# Improving a nanobody against a bacterial DUF1540 domain, trial by trial

The target is a DUF1540 domain-containing protein from bacteria, and the binder is a nanobody.

Target sequence: MSELTCGVSNCTYNKDCCCCKGDIMVGGKHACDCDNTCCESFHKRSGDSFTSAVSHPSKTISIDCEAVKCVYNSDYRCHADHVDIKGGNAGTSMETLCATFKEK

Starting binder sequence: QVQLQESGGGLVQPGGSLRLSCAASGTITLDHRTGWYRQAPGKERELVASIKRDGSTEYAESVEGRFTISRDNVKNTLYLQMNSLKPEDTAMYYCRDLLHDSWGQGTQVTVSS

The predicted pose of the binder on its target:
Amino acid sequence: MSELTCGVSNCTYNKDCCCCKGDIMVGGKHACDCDNTCCESFHKRSGDSFTSAVSHPSKTISIDCEAVKCVYNSDYRCHADHVDIKGGNAGTSMETLCATFKEK
Amino acid sequence: QVQLQESGGGLVQPGGSLRLSCAASGTITLDHRTGWYRQAPGKERELVASIKRDGSTEYAESVEGRFTISRDNVKNTLYLQMNSLKPEDTAMYYCRDLLHDSWGQGTQVTVSS
Repeated sequence: MSELTCGVSNCTYNKDCCCCKGDIMVGGKHACDCDNTCCESFHKRSGDSFTSAVSHPSKTISIDCEAVKCVYNSDYRCHADHVDIKGGNAGTSMETLCATFKEK
Repeated sequence: QVQLQESGGGLVQPGGSLRLSCAASGTITLDHRTGWYRQAPGKERELVASIKRDGSTEYAESVEGRFTISRDNVKNTLYLQMNSLKPEDTAMYYCRDLLHDSWGQGTQVTVSS
């Protein structure tokens, strides 16, 4: 479990810089820096956004991660104490990134 | 402390060209994913172009082939060359540094005959 700060304020799961989804997937299988990572769980907020099945926001969540070159990645899971997700006003998940990424 | 400052906007005729610049100062170095967004009146801010640390670029379909993003890491400056401008390109254009969640103040581009 990691603490999460999410700056993607237009994500349907974002509430008070926390994630209401309970877990997220960070993409970037071949990433060598944070620019090539993303939050694959991003969903752009709209009038039809469905958030009612999601738990209340939490400062800690489970983070699955495909960025195997990250020092914090072990067995496709993030073990960082704190994770920052960036990308406010994103249109797609590709406009987000994990700012905590650090190459081995 | 982060500061981004856009320049180069203005009034131009359809088919014309403009070059936008974004200078970064303070603790920001424009050496990670950075880009240009635009916002027309009554519309959401949208991605126009971005450039990653490795130099790879991405463009909105509406501007591909007409706009070119580039970056000068020595001058710490991001550029957007806009060619073949159309009235639909009229918007406030913003510089964005994704890693620091930073925005510039914007520069107005108006394409009108």

Structures and effects on binding alike are computed, the latter from how a structure prediction model scores the interface; nothing here is measured. Residues are numbered sequentially along each chain.

## Trial 1: E58K + H100R

Is E58K + H100R, one substitution in CDR2 and one in CDR3 of the starting binder, an upgrade?

Result: No, more of a predicted sidegrade. The starting binder remains the working design. Neither E58 nor H100 holds a steady contact with the target. K58 only grazes target T92 and E95, and R100 still finds no partner. Elsewhere, binder Y37 loses its hydrogen bond to target E95. Probably little changes because neither position does much at this interface.

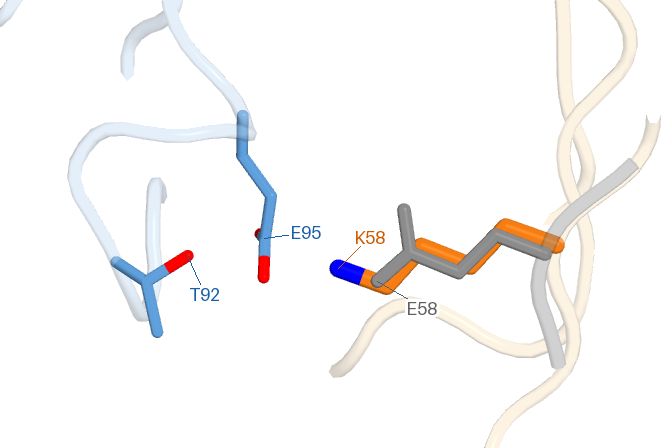
Close-up of E58K, with the old side chain in gray, the new one in orange and target residues T92 and E95 in blue. These views use one predicted model apiece and draw its polar contacts as dashes; the text counts only contacts that most of the models share.

## Trial 2: R33L + L99M

Would you kindly tell me whether the R33L + L99M variant, changed in CDR1 and CDR3, is a gain or a loss for binding, in your view?

Result: Seemingly a loss, and a plain one, by prediction. The working design is unchanged. In it, the R33 side chain hydrogen-bonds to the backbone of target D35, T37, M94 and T96, while L99 rests against target A99. The variant has no reliable predicted placement, so its new contacts cannot be read. Leucine cannot replace arginine's charge or hydrogen bonds, a likely handicap beside acidic D35, but L99M may share the blame.

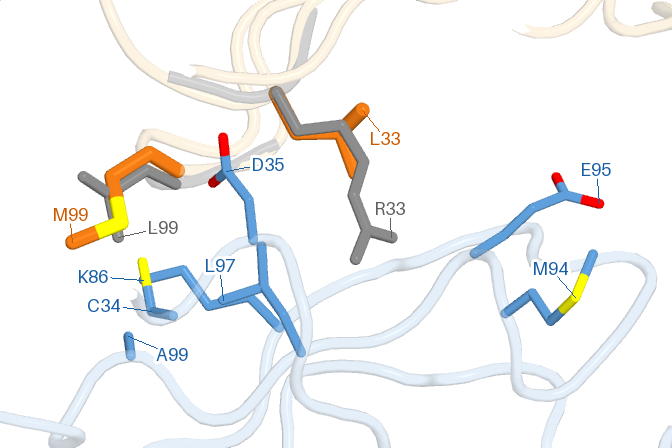
Close-up of R33L and L99M with target residues C34, D35, K86, M94, E95, L97 and A99.

## Trial 3: R33P

After R33P, a single substitution in CDR1, does the binder bind the target more or less avidly?

Result: Much less avidly, the model predicts. R33 stays in the working design. Its side chain reaches several target backbone positions, and its own backbone hydrogen-bonds to target D35. With P33 the model no longer commits to a binding pose. Proline is small and uncharged, so it presumably cannot do the work of a long, positive side chain here. This time the loss belongs to position 33 alone.

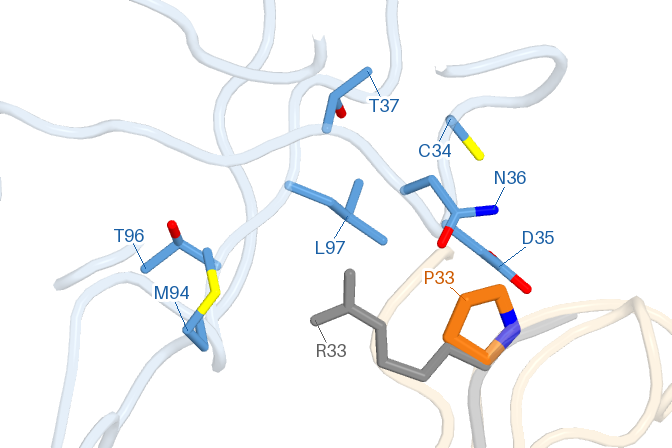
Close-up of R33P, laid onto the earlier design's pose, with target residues C34, D35, N36, T37, M94, T96 and L97.

## Trial 4: L98W

Is L98W, a single substitution in CDR3, an upgrade?

Result: Yes, a large predicted upgrade, and W98 joins the working design. L98 sits against target G87 and L97. W98 keeps L97 and adds a side-chain hydrogen bond to the backbone of target E95. Binder H32 loses its contacts with target D35 in this pose, and R33 loses one hydrogen bond there, yet the prediction still improves greatly. A likely reason is that tryptophan offers both a broad aromatic surface and a polar group.

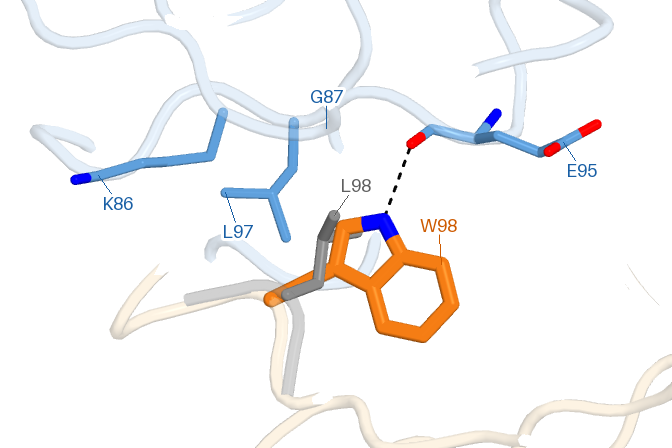
Close-up of L98W with target residues K86, G87, E95 and L97.

## Trial 5: R33K + R96K

Would you kindly tell me whether the R33K + R96K variant, with lysines in CDR1 and CDR3, is a gain or a loss for binding, in your view?

Result: Seemingly a gain, a plain one by prediction. Both lysines are carried forward. K33 keeps the contacts R33 has with target D35 and M94, and adds packing against L97. K96 trades a hydrogen bond to the backbone of target G88 for packing on G87. H32 regains its contacts with D35, and binder D101 gains a hydrogen bond to the backbone of G88. Both substitutions preserve positive charge, which plausibly suits the acidic D35 near position 33; their separate shares are unknown.

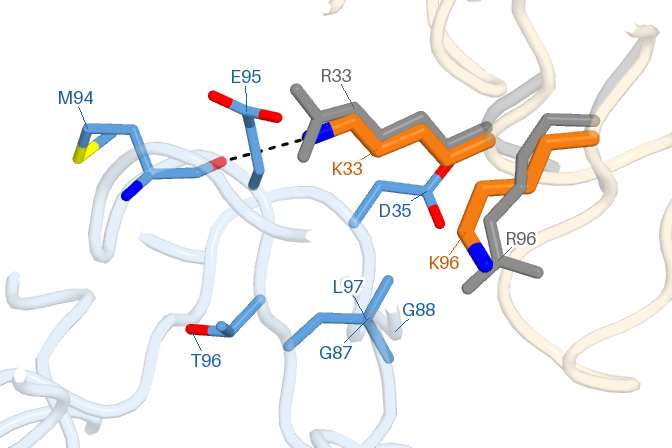
Close-up of R33K and R96K with target residues D35, G87, G88, M94, E95, T96 and L97.

## Trial 6: H32Y + D101L

After H32Y + D101L, in CDR1 and CDR3, does the binder bind the target more or less avidly?

Result: Much less avidly, by prediction, so H32 and D101 stay. In the working design H32 hydrogen-bonds to target D35, while D101 forms a salt bridge with target K86 and hydrogen bonds to the backbone of G87 and G88. The variant's pose is too uncertain to compare. Leucine has no charge to offer K86, which probably hurts, though the pair cannot be separated.

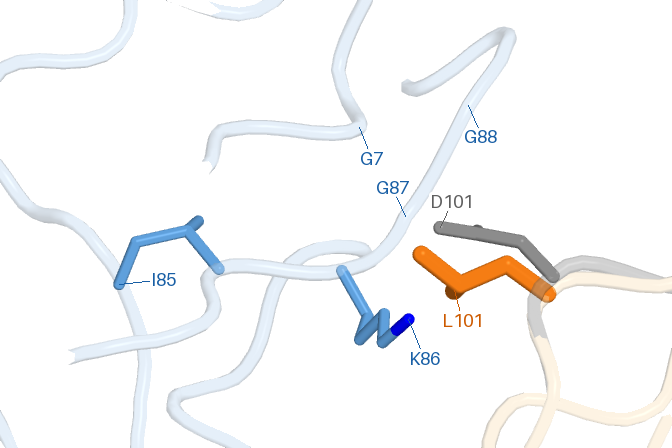
Close-up of D101L, laid onto the earlier design's pose, with target residues G7, I85, K86, G87 and G88.

## Trial 7: L99R + D101F

Is L99R + D101F, a pair in CDR3, an upgrade?

Result: No, a large predicted downgrade; the working design stands. L99 packs against target C34 and A99, and D101 pairs with target K86. The model finds no dependable arrangement for R99 and F101. Phenylalanine removes the negative charge facing K86, a likely cost, while arginine's own effect remains unisolated.

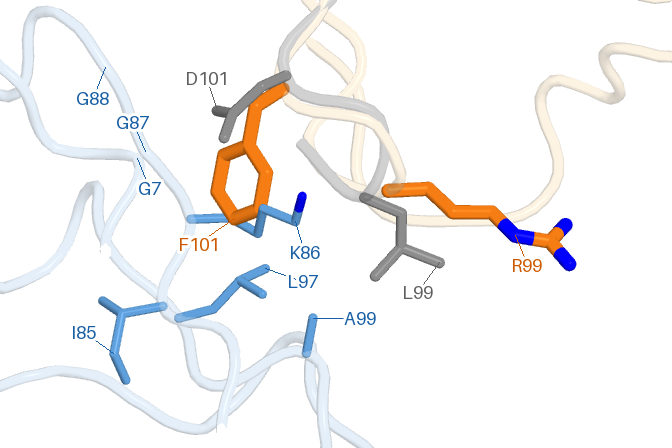
Close-up of D101F and L99R, laid onto the earlier design's pose, with target residues G7, I85, K86, G87, G88, L97 and A99.

## Trial 8: L99Y + D101F

Would you kindly tell me whether the L99Y + D101F variant, also in CDR3, is a gain or a loss for binding, in your view?

Result: Seemingly a loss, and a large one in the prediction. Nothing is carried forward. Position 99 now receives an uncharged aromatic residue instead of arginine, but F101 is the same, and the pose is again unreliable. The shared loss of negative charge near target K86 may be the common problem, though tyrosine could contribute.

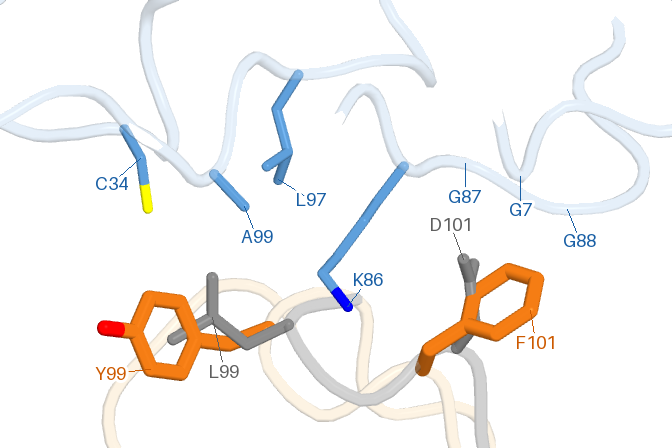
Close-up of D101F and L99Y with target residues G7, C34, K86, G87, G88, L97 and A99.

## Trial 9: H32Y + K96R

After H32Y + K96R, in CDR1 and CDR3, does the binder bind the target more or less avidly?

Result: Much less avidly, the model expects, and H32 and K96 are kept. Y32 packs against target D33, C34 and D35 but lacks H32's hydrogen bond to D35. R96 recovers a hydrogen bond to the backbone of G88, while binder K33 loses its packing on L97 and D101 its bond to G88. The missing polar contact at D35 may matter more than the added surface, but the two substitutions are entangled.

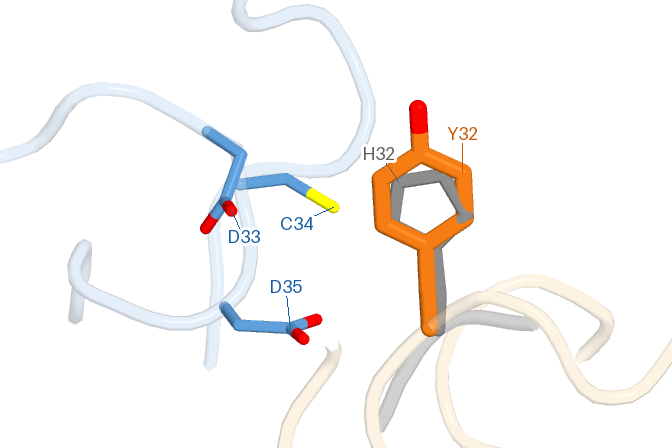
Close-up of H32Y with target residues D33, C34 and D35.

## Trial 10: R53K + D101E

Is R53K + D101E, one substitution in CDR2 and one in CDR3, an upgrade?

Result: Yes, a plain predicted upgrade, and both enter the working design. K53 keeps the backbone hydrogen bond to target D35 that R53 makes. E101 keeps the hydrogen bonds to the backbone of G87 and G88 and now packs on G87 as well as K86, though the salt bridge with K86 is no longer seen. Glutamate's extra length may explain the added packing; which substitution helps is not settled.

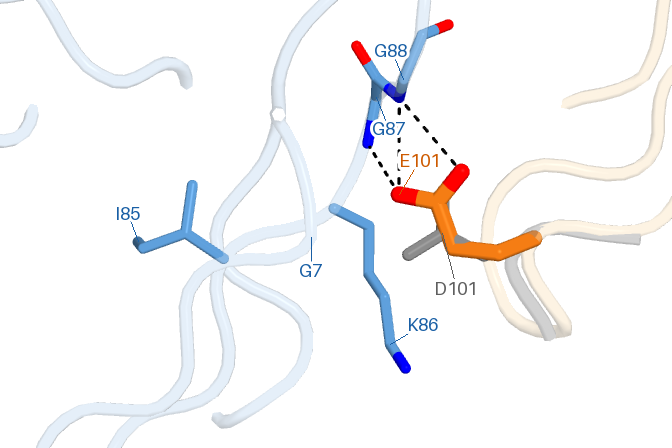
Close-up of D101E with target residues G7, I85, K86, G87 and G88.

## Trial 11: K52E

Would you kindly tell me whether the K52E variant, a charge reversal in CDR2, is a gain or a loss for binding, in your view?

Result: Seemingly a loss, and a large one by prediction, so K52 stays. The contacts alone do not show why: E52 still packs on target D35 and hydrogen-bonds to N36, while H32 and K53 even gain contacts with D33. The likely reason is charge, since glutamate places a negative group beside acidic D35.

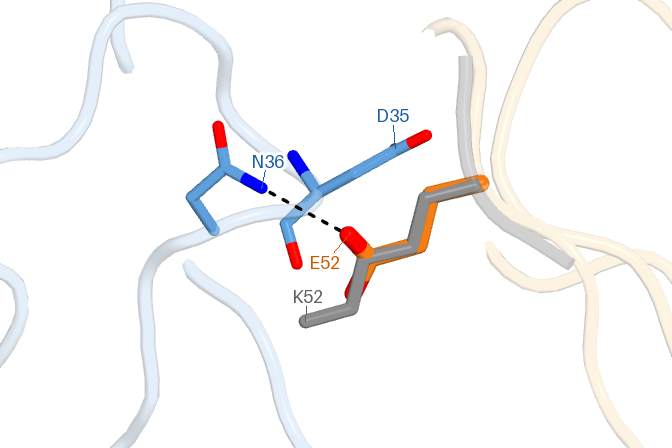
Close-up of K52E with target residues D35 and N36.

## Trial 12: K52H + L99Y

After K52H + L99Y, in CDR2 and CDR3, does the binder bind the target more or less avidly?

Result: Less avidly, by a plain predicted margin; the working design is retained. H52 keeps K52's contacts with target D35 and N36, and Y99 touches C34 as well as A99. However, H32 loses its hydrogen bond to D35 and E101 its packing on K86. Those losses may outweigh the new contact, but the contacts cannot say which substitution is responsible.

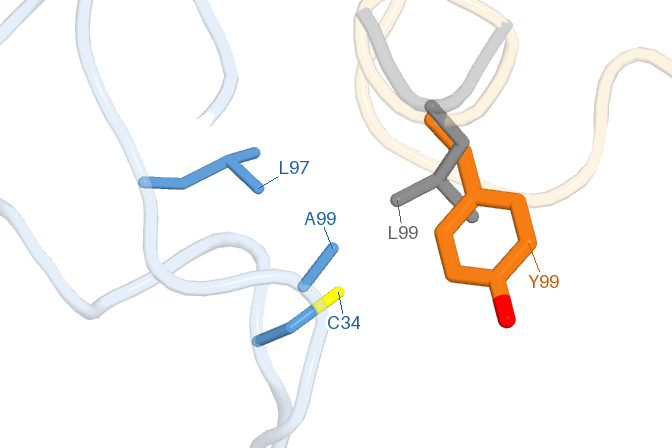
Close-up of L99Y with target residues C34, L97 and A99.

## Trial 13: H32G + K96S

Is H32G + K96S, trimming side chains in CDR1 and CDR3, an upgrade?

Result: No, a large predicted downgrade, and neither is adopted. G32 hardly meets target D35, where H32 packs and hydrogen-bonds. K96 has only a marginal contact with G87 and G88, and S96 has none. E101 also loses its contacts with both glycines, despite new ones from L99 to C34 and K86. Glycine has no side chain to replace histidine's, a probable part of the cost.

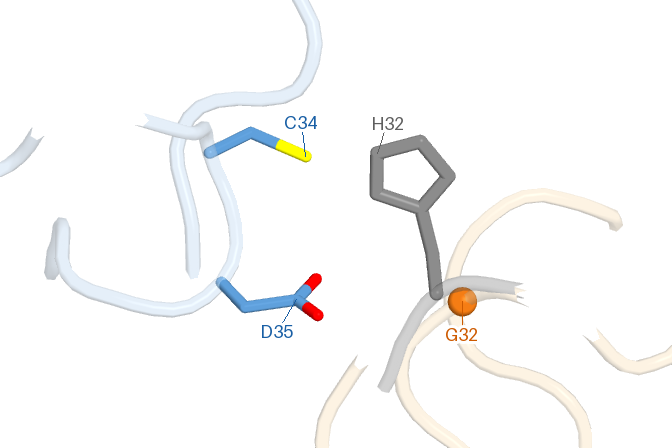
Close-up of H32G with target residues C34 and D35.

## Trial 14: E101Q

Would you kindly tell me whether the E101Q variant, a single substitution in CDR3, is a gain or a loss for binding, in your view?

Result: Seemingly a loss, a plain one by prediction, and E101 stays. Q101 still packs on target K86 but drops the packing on G87 and the hydrogen bonds to the backbone of G87 and G88. New contacts from K96 and L99 do not make up for this. Glutamine is nearly the same size as glutamate, so the missing negative charge is the likely reason.

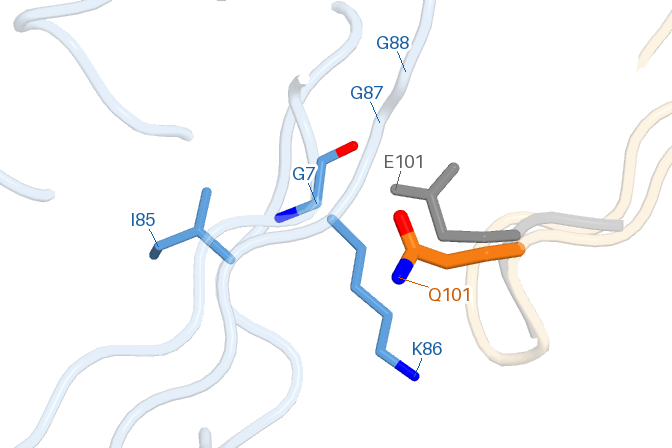
Close-up of E101Q with target residues G7, I85, K86, G87 and G88.

## Trial 15: K33L + E101T

After K33L + E101T, in CDR1 and CDR3, does the binder bind the target more or less avidly?

Result: Much less avidly, the model predicts, and the working design holds. K33 touches target D35, M94 and L97; E101 engages K86, G87 and G88. The variant yields no trustworthy pose. Both substitutions remove a charge that sits near an opposite one on the target, which probably weakens the fit, in shares that cannot be told apart.

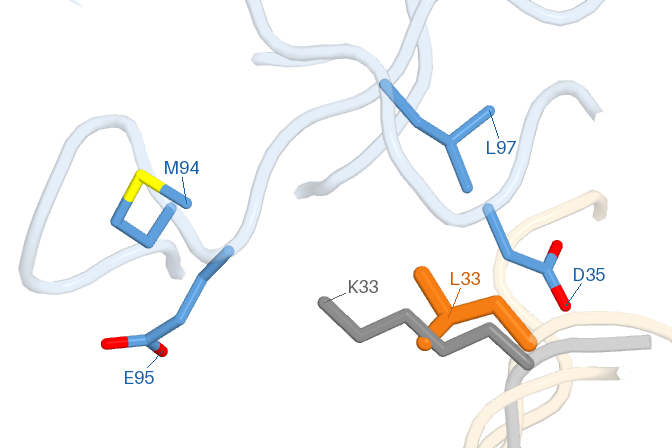
Close-up of K33L, laid onto the earlier design's pose, with target residues D35, M94, E95 and L97.

## Trial 16: H32F

Is H32F, a single substitution in CDR1, an upgrade?

Result: No, a large predicted downgrade, so H32 remains. F32 packs on target C34 but gives up both the packing and the hydrogen bond H32 has with D35. Phenylalanine is aromatic but nonpolar, so the lost polar contact with D35 is the likely reason.

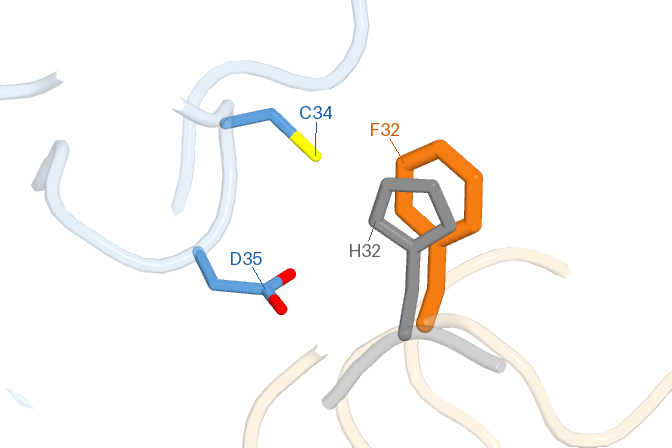
Close-up of H32F with target residues C34 and D35.

## The resulting design

The best design overall is the starting binder with R33K + R53K + R96K + L98W + D101E, predicted to be far better than the start.

Final binder sequence: QVQLQESGGGLVQPGGSLRLSCAASGTITLDHKTGWYRQAPGKERELVASIKKDGSTEYAESVEGRFTISRDNVKNTLYLQMNSLKPEDTAMYYCKDWLHESWGQGTQVTVSS

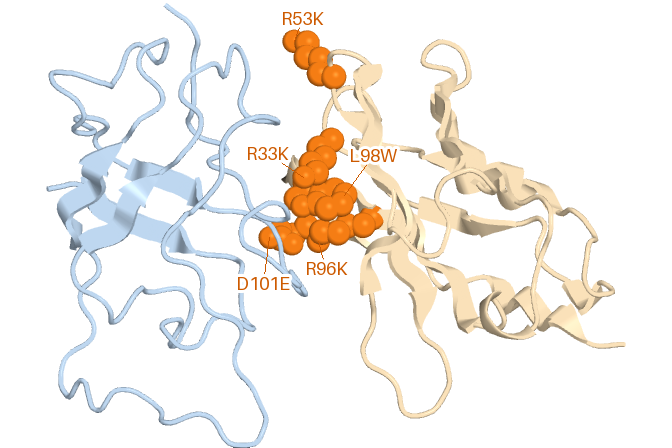
The whole final complex, with the target in pale blue, the binder in pale orange and the side chains that differ from the start as orange spheres.

## What does this target want from a binder?

Around target D35, the predictions favor polar and positive side chains. Histidine is best at position 32: glycine, tyrosine and phenylalanine all accompany large losses, and phenylalanine does so alone. Position 33 wants a long positive residue. Proline fails there alone, leucine fails in both pairings, and lysine looks at least as good as arginine. At position 52, keep lysine and avoid glutamate; histidine is unresolved. Lysine at 53 is compatible with the gain it came with.

Around target E95 and L97, tryptophan at position 98 is the clearest single improvement. Around K86, G87 and G88, position 101 favors a negative residue, with glutamate at least compatible with a gain. Glutamine is worse alone, and leucine, phenylalanine and threonine appear only in losing pairs.

Two positions call for more caution. Leucine at 99 is the safe choice, since methionine, arginine and tyrosine appear only in losing pairs, but none is tested alone. Lysine at 96 arrives with a gain, yet its own contribution is never isolated. Positions 58 and 100 seem to offer little leverage, at least with the substitutions tried.